# Fitting a minibinder to a GyrI-like domain

The binder covers a largely helical surface of a GyrI-like domain-containing protein from Bacillaceae, where methionines and aromatic rings lie among charged side chains and loops. All structures and binding outcomes here are computed, with none measured in the lab.

Target: MNNKTNEMKLEPTIKEMDEMVVVGLECRTSMTEMQKNNPIHGLWMDFMSLENSIPFRKDNNVTYGFCYDENKETGEFVYAAAVEVEKVDQLSDKLVTKTIPAQRYLVFTHKGLISELGKTFGYIFEAWLPQSNYEVVSSASFELYGERFLGPDNDQSETDIYIPIK

Starting binder: EKKRTLEFSVKGLDQAVKPFIPILISKLEKQFPDVKFKAELDDEGTLTVFVEVAEDTSPWKIFGIILAIYFYLKEIKKIVEKLKQ

This is the structural model for those sequences.
């Protein structure tokens, strides 16, 4: 068996998304910092403590992880745990609002355990994208934990990974 | 192999989650059998999760652990809310 048969389940689709307004908690980090102290660790826990205070949430069962504002010279970027809202109202001082522009995306679906998500990210960025003709743009990429996410230990659980393209 | 311990805190949890903490730990140990977990809920509703990993553990693996903790706790919170109805 060659690699294509077992890994072909990670073929992307293309999707155009309208503008989104999101509210979340963000941190500035880098790949170097992530290897040492990884500030994203605390971010998700802090977000759990705050997310129930967010009014006008568009879907209570959908959560996003965003990556944006990459500085290629320093390797820094912003990561955010966030939810989509219909409108912005009074928020905790720690929460931020971000408008994600209308954008075209490659959408990869991770099916399986949360413990295997890192292999999927590695495959996308190290194998699939370099061999493709797609041009990745600098707007926000994200993970979407939505209706098809059936929990971290369900092997039928699906998590969508959106990569912005031209 | 050298190990390091990471600490993560979630504030504002209902004390009713306390009986589910052993279940949280069991689920984490099953999914990450090479990682050791402990958790403590204080009287103010702060849960601290201690995660012992190899010093050279991949950032992607640590990210997966954090997401698992986040989603397992969300499931537990939903169960507790239903039991109080």
């Amino acid at each position: 068996m060659n690699n294509k048969t077992n890994e072909m389940k990670l073929e992307p689709t293309i999707k155009e998304m309208d503008e989104m307004v999101v509210v979340g908690l963000e941190c500035r980090t880098s790949m170097t910092e992530m290897q040492k102290n990884n500030p994203i660790h605390g971010l998700w826990m802090d977000f759990m403590s705050l997310e129930n205070s967010i009014p006008f949430r568009k879907d209570n069962n959908v959560t996003y992880g965003f990556c944006y504002d990459e500085n290629k010279e320093t390797g820094e970027f912003v990561y955010a745990a966030a939810v989509e809202v219909e409108k912005v109202d009074q928020l905790s001082d720690k929460l931020v609002t971000k408008t994600i522009p209308a954008q075209r995306y490659l959408v990869f679906t991770h099916k399986g355990l949360i413990s295997e998500l890192g292999k999927t990210f590695g495959y996308i960025f190290e194998a699939w994208l370099p061999q493709s003709n797609y041009e990745v743009v600098s707007s926000a990429s994200f993970e979407l934990y939505g209706e098809r996410f059936l929990g971290p230990d369900n092997d039928q659980s699906e998590t969508d990974i959106y990569i912005p393209i031209k | 192999e050298k190990k390091r311990t990471l600490e993560f805190s979630v504030k504002g949890l209902d004390q009713a989650v306390k009986p589910f903490i052993p279940i949280l730990i069991s689920k984490l140990e099953k999914q990450f059998p090479d990682v050791k977990f402990k958790a403590e809920l204080d009287d103010e509703g702060t849960l601290t999760v201690f995660v012992e990993v190899a010093e050279d553990t991949s950032p992607w693996k640590i990210f997966g652990i954090i997401l698992a903790i986040y989603f397992y706790l969300k499931e537990i919170k939903k169960i507790v809310e239903k039991l109080k109805q």

Each design is made from the working design, the best so far, and compared with it.

## The binder's two helices

Problem: Would Q31S in helix 1, with G64I and I66L in helix 2, outcompete the working design?

Solution: No, it is predicted to lose. Binder Gln31 hydrogen-bonds to the backbone of target Ile114, Ser115 and Pro152, bonds the shorter serine loses. Ile64 adds bulk against target Ser115 and Leu117, while Leu66 keeps target His41 but leaves Trp44. Any of the three could be responsible.

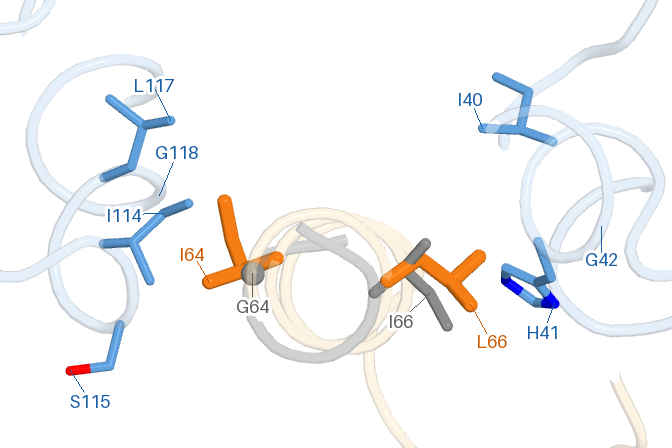
I66L and G64I near target His41, Ser115 and Leu117, with old side chains gray, new ones orange and target residues blue. Only one of the repeated predictions is pictured each time, with dashes for its possible hydrogen bonds; a bond that most other predictions lack is treated as absent in the text.

Problem: True or false: Q31Y, F63L and K74R together weaken binding.

Solution: True, the prediction is weaker. Tyr31 trades glutamine's hydrogen bonds for contact with target Asp153. In helix 2, Leu63 meets target His41 and Ile114 instead of Ile40, Tyr79 and Glu143. Arg74 finds other hydrogen bonds but loses lysine's salt bridge to target Glu51.

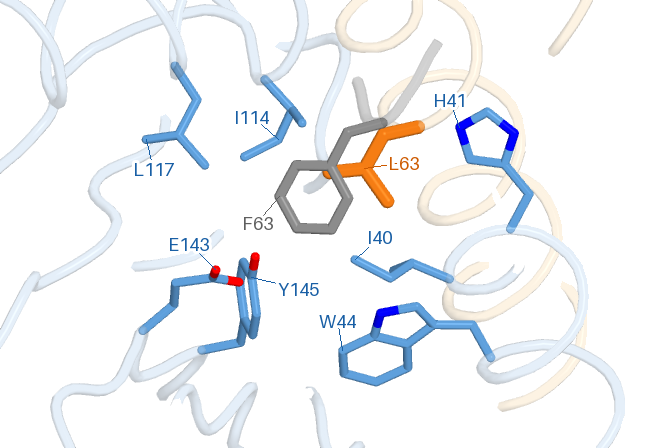
F63L among target Ile40, His41, Ile114 and Glu143.

## The first strand and the aromatic rim

Problem: Judge F8I, in strand 1: does binding drop?

Solution: No, predicted binding climbs sharply. Isoleucine rests against target His41 and Met45, as phenylalanine does. Its compact, branched shape suits a strand and may let the binder settle better, though contacts elsewhere are both gained and lost. F8I enters the working design.

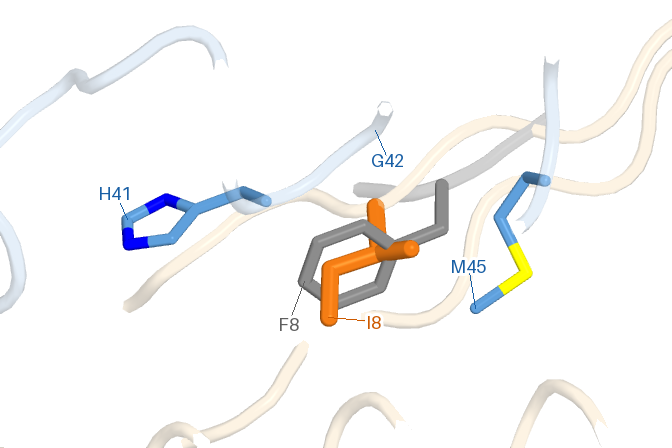
F8I beside target His41 and Met45.

Problem: Would Y72T, in helix 2, outcompete the working design?

Solution: No, it is expected to lose badly. The tyrosine lies against target Pro152 and Asp153, whereas threonine makes no lasting contact. The binder shifts, and its Lys27 loses a salt bridge to target Asp153. A broad ring probably steadies this edge.

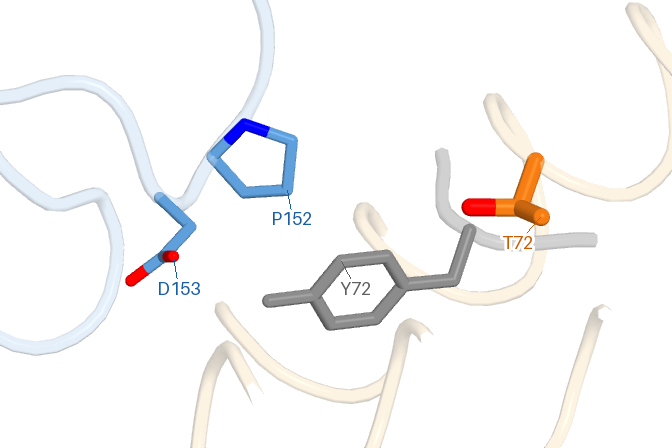
Y72T beside target Pro152 and Asp153.

Problem: True or false: L67F, Y72H and K74V, all in helix 2, weaken binding.

Solution: True, predicted binding is far weaker. In the working design, Leu67 nestles among target Trp44, Ile114 and Tyr145, Tyr72 covers the Pro152 loop, and Lys74 pairs with target Glu51. Crowding or the lost charge might hurt, but the variant cannot be placed reliably enough to tell.

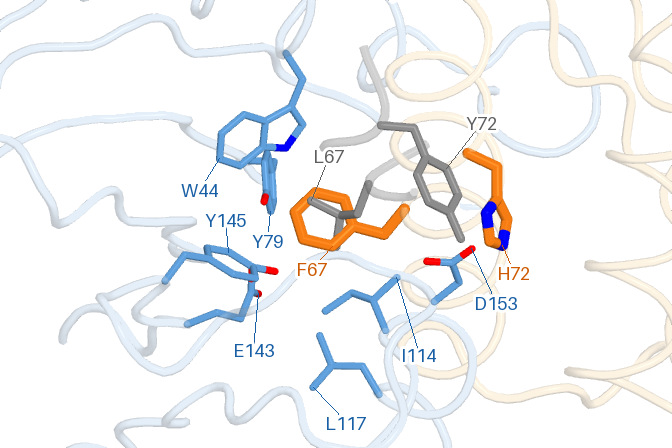
L67F and Y72H with target Trp44, Ile114, Tyr145 and Asp153.

Problem: Judge R4K, in strand 1: does binding drop?

Solution: Yes, steeply in this prediction. Arginine touches target Gln35 and hydrogen-bonds to its backbone. Lysine keeps the charge but has shorter reach, and here finds no stable partner. That local change hardly explains so large a fall.

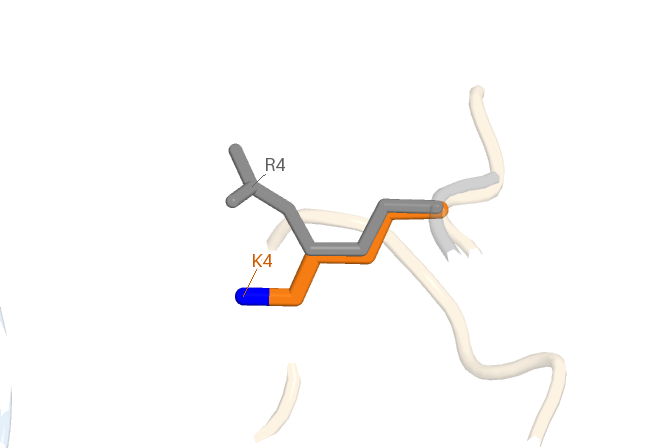
R4K with the old binder laid onto the new pose, and no target residue close enough to draw.

Problem: Would V10D, further along that strand, outcompete the working design?

Solution: No, it is predicted to lose. Aspartate still touches target Met45, as valine does, but binder Ile8 loses that methionine. A carboxylate is probably a poor neighbor for this greasy patch.

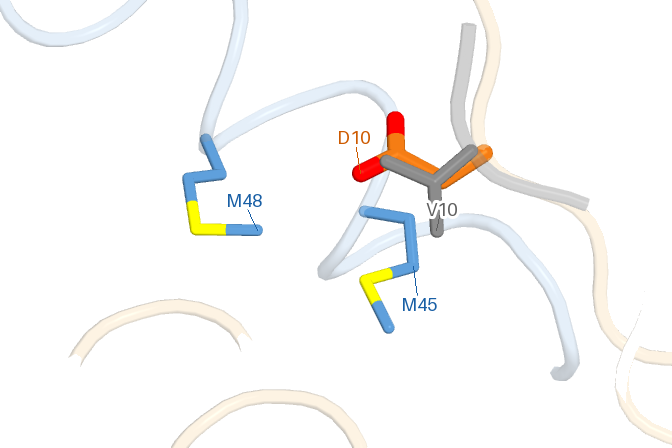
V10D near target Met45 and Met48.

## Helix 2 and its surroundings

Problem: True or false: S9P, G12N and W60R together weaken binding.

Solution: False, predicted binding strengthens. Strand position 9 only grazes target Met45, and loop position 12 has no lasting contact, before or after. In helix 2, Arg60 keeps tryptophan's contacts with target Met31, Gly118 and Phe121, gives up Phe125, and gains a salt bridge to Glu126. That pairing is a plausible cause, though it is not tested alone. All three replacements are carried forward.

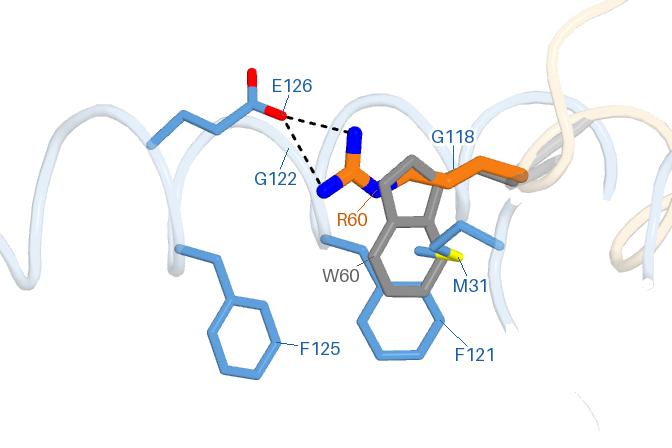
W60R with target Met31, Phe121, Phe125 and Glu126.

Problem: Judge E1M, G64A and I66G together: does binding drop?

Solution: Yes, the computed drop is large. The binder's first residue stays clear of the target, and Ala64 brushes target Ile114 and Ser115. Gly66 gives up isoleucine's fit against target His41 and Trp44. The individual effects cannot be separated here.

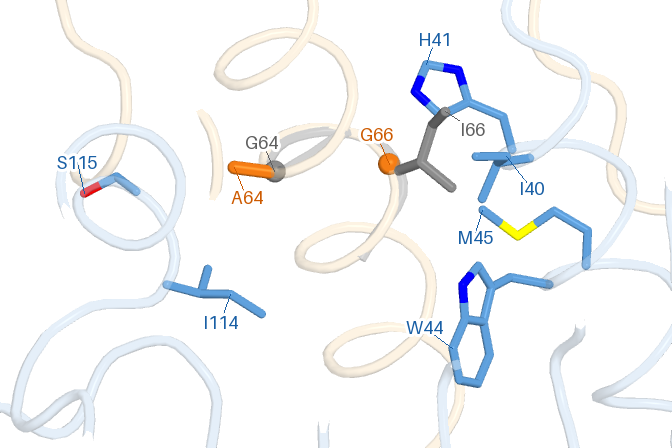
I66G and G64A near target His41, Trp44, Ile114 and Ser115.

Problem: Would I23E, Q31A and I69V together outcompete the working design?

Solution: No, a heavy loss is predicted. Ile23, in helix 1, has no regular target contact, while Ile69, in helix 2, touches target Met45. Alanine cannot supply Gln31's side-chain hydrogen bonds around target Ser115. This may matter, but the model finds no dependable binding position.

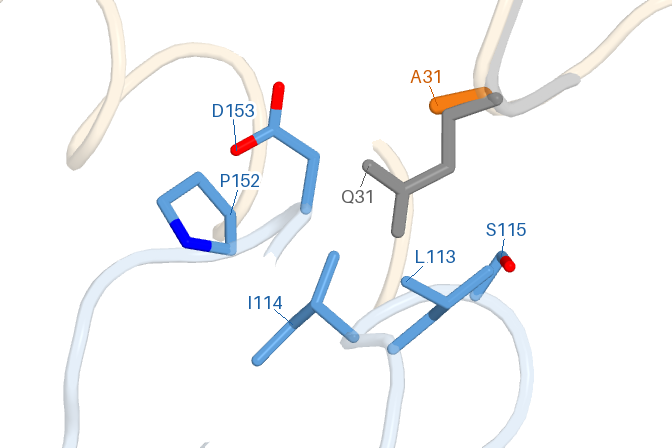
Q31A laid onto the earlier design's pose, near target Ile114, Ser115 and Pro152.

Problem: True or false: F63Y, in helix 2, weakens binding.

Solution: True, it is predicted to be much weaker. The ring keeps target Tyr79, Phe121 and Glu143, and its new hydroxyl even hydrogen-bonds to Tyr79 and Glu143. However, binder contacts with target Gln35 and a hydrogen bond to Asp153 disappear. Burying the hydroxyl may cost more than its bonds repay.

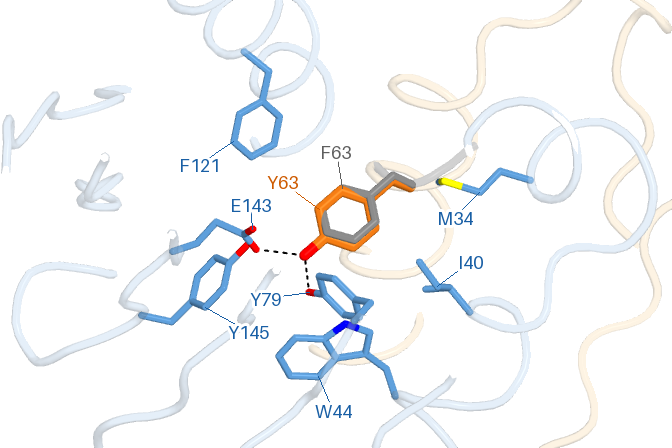
F63Y among target Tyr79, Phe121 and Glu143.

Problem: Judge L6M, Q31R and F71H together: does binding drop?

Solution: Yes, modelled binding plunges. In the working design, strand residue Leu6 touches target His41, Gln31 bonds around target Ser115, and Phe71 in helix 2 meets target Tyr145, Phe149 and Pro152. Polar histidine may suit that patch poorly, but the variant's placement is too uncertain to assign a cause.

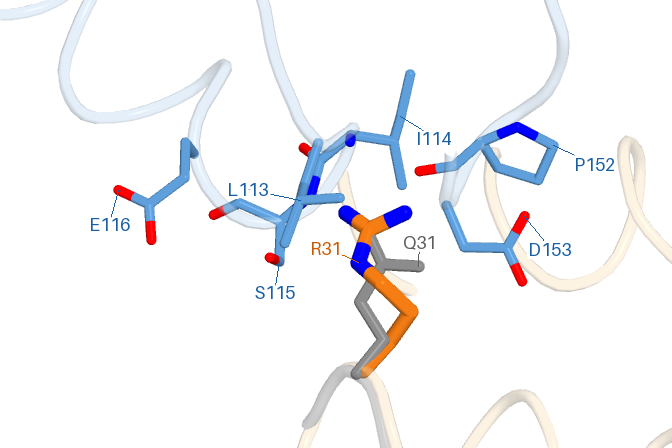
Q31R laid onto the earlier design's pose, near target Ser115, Pro152 and Asp153.

## Around the target's Gln35

Problem: Would R4K, P59A and F63Y together outcompete the working design?

Solution: No, it is expected to lose. Lys4 keeps the hydrogen bond to the backbone of target Gln35. Ala59, early in helix 2, retains proline's contacts with target Met31 and Met34 but loses Gln35. Tyr63 again bonds to target Tyr79 and Glu143, and its earlier result makes it a suspect.

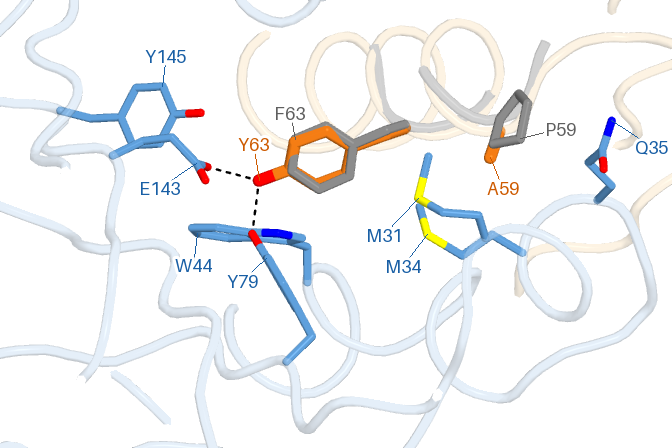
F63Y and P59A with target Met34, Gln35, Tyr79 and Glu143.

Problem: True or false: R4K alone weakens the present working design.

Solution: False, predicted binding barely shifts. Lysine makes arginine's hydrogen bond to the backbone of target Gln35. In the earlier background it misses that bond and fares badly, so keeping the bond may matter more than which residue supplies it. Arg4 stays.

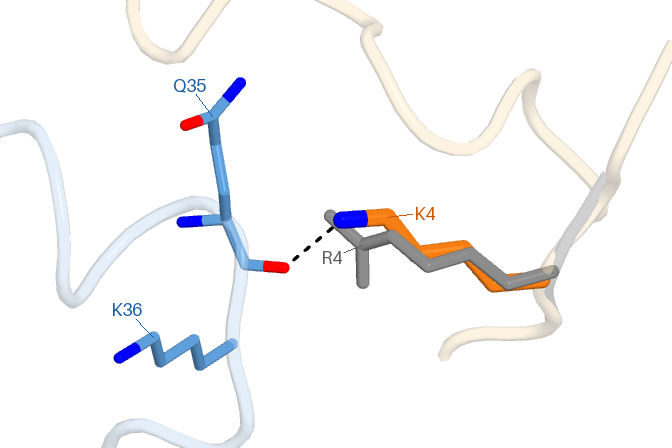
R4K beside target Gln35 and Lys36.

Problem: Judge P59A, I66G and I69V, all in helix 2: does binding drop?

Solution: No, it is predicted to hold about steady. Ala59 keeps target Met31, Met34 and Gln35, and Val69 keeps target Met45. Gly66 again loses Trp44 on the target, so that loss alone seems insufficient to explain the earlier fall with I66G. New contacts near target Gln35 may compensate. The working design is unchanged.

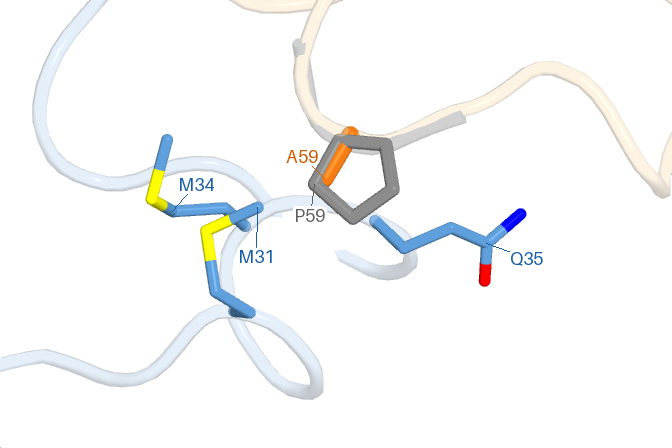
P59A beside target Met31, Met34 and Gln35.

## What this target wants

The best design carries F8I, S9P, G12N and W60R. It is predicted to bind far better than the start, with a confidently modelled interface.

Final binder: EKKRTLEIPVKNLDQAVKPFIPILISKLEKQFPDVKFKAELDDEGTLTVFVEVAEDTSPRKIFGIILAIYFYLKEIKKIVEKLKQ

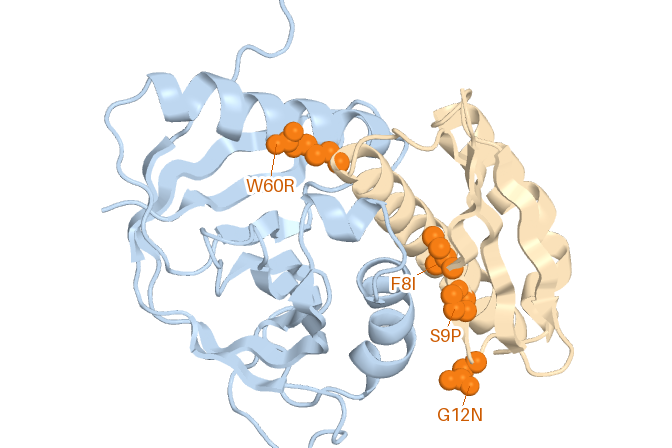
The final complex, with the target pale blue, the binder pale orange and side chains that differ from the start as orange spheres.

The predictions favor a largely hydrophobic helix 2, with binder Phe63 against target Tyr79 and Phe121, Leu67 and Tyr70 against target Trp44, and rings at 71 and 72 along the target's Pro152 loop. On the strand, they favor compact nonpolar residues at 8 and 10 over target Met45, and a donor at 4 that reaches the backbone of target Gln35.

Around this core, the favored design pairs binder Arg60 with target Glu126, Lys74 with Glu51, and Lys27 with Asp153. Binder Gln31 and Gly64 look worth keeping, since every design replacing either loses, although always with other replacements present. Smaller residues at binder positions 59, 66 and 69 appear tolerated together. The predictions disfavor a hydroxyl on the ring at 63, an acid at 10, and a short side chain at 72.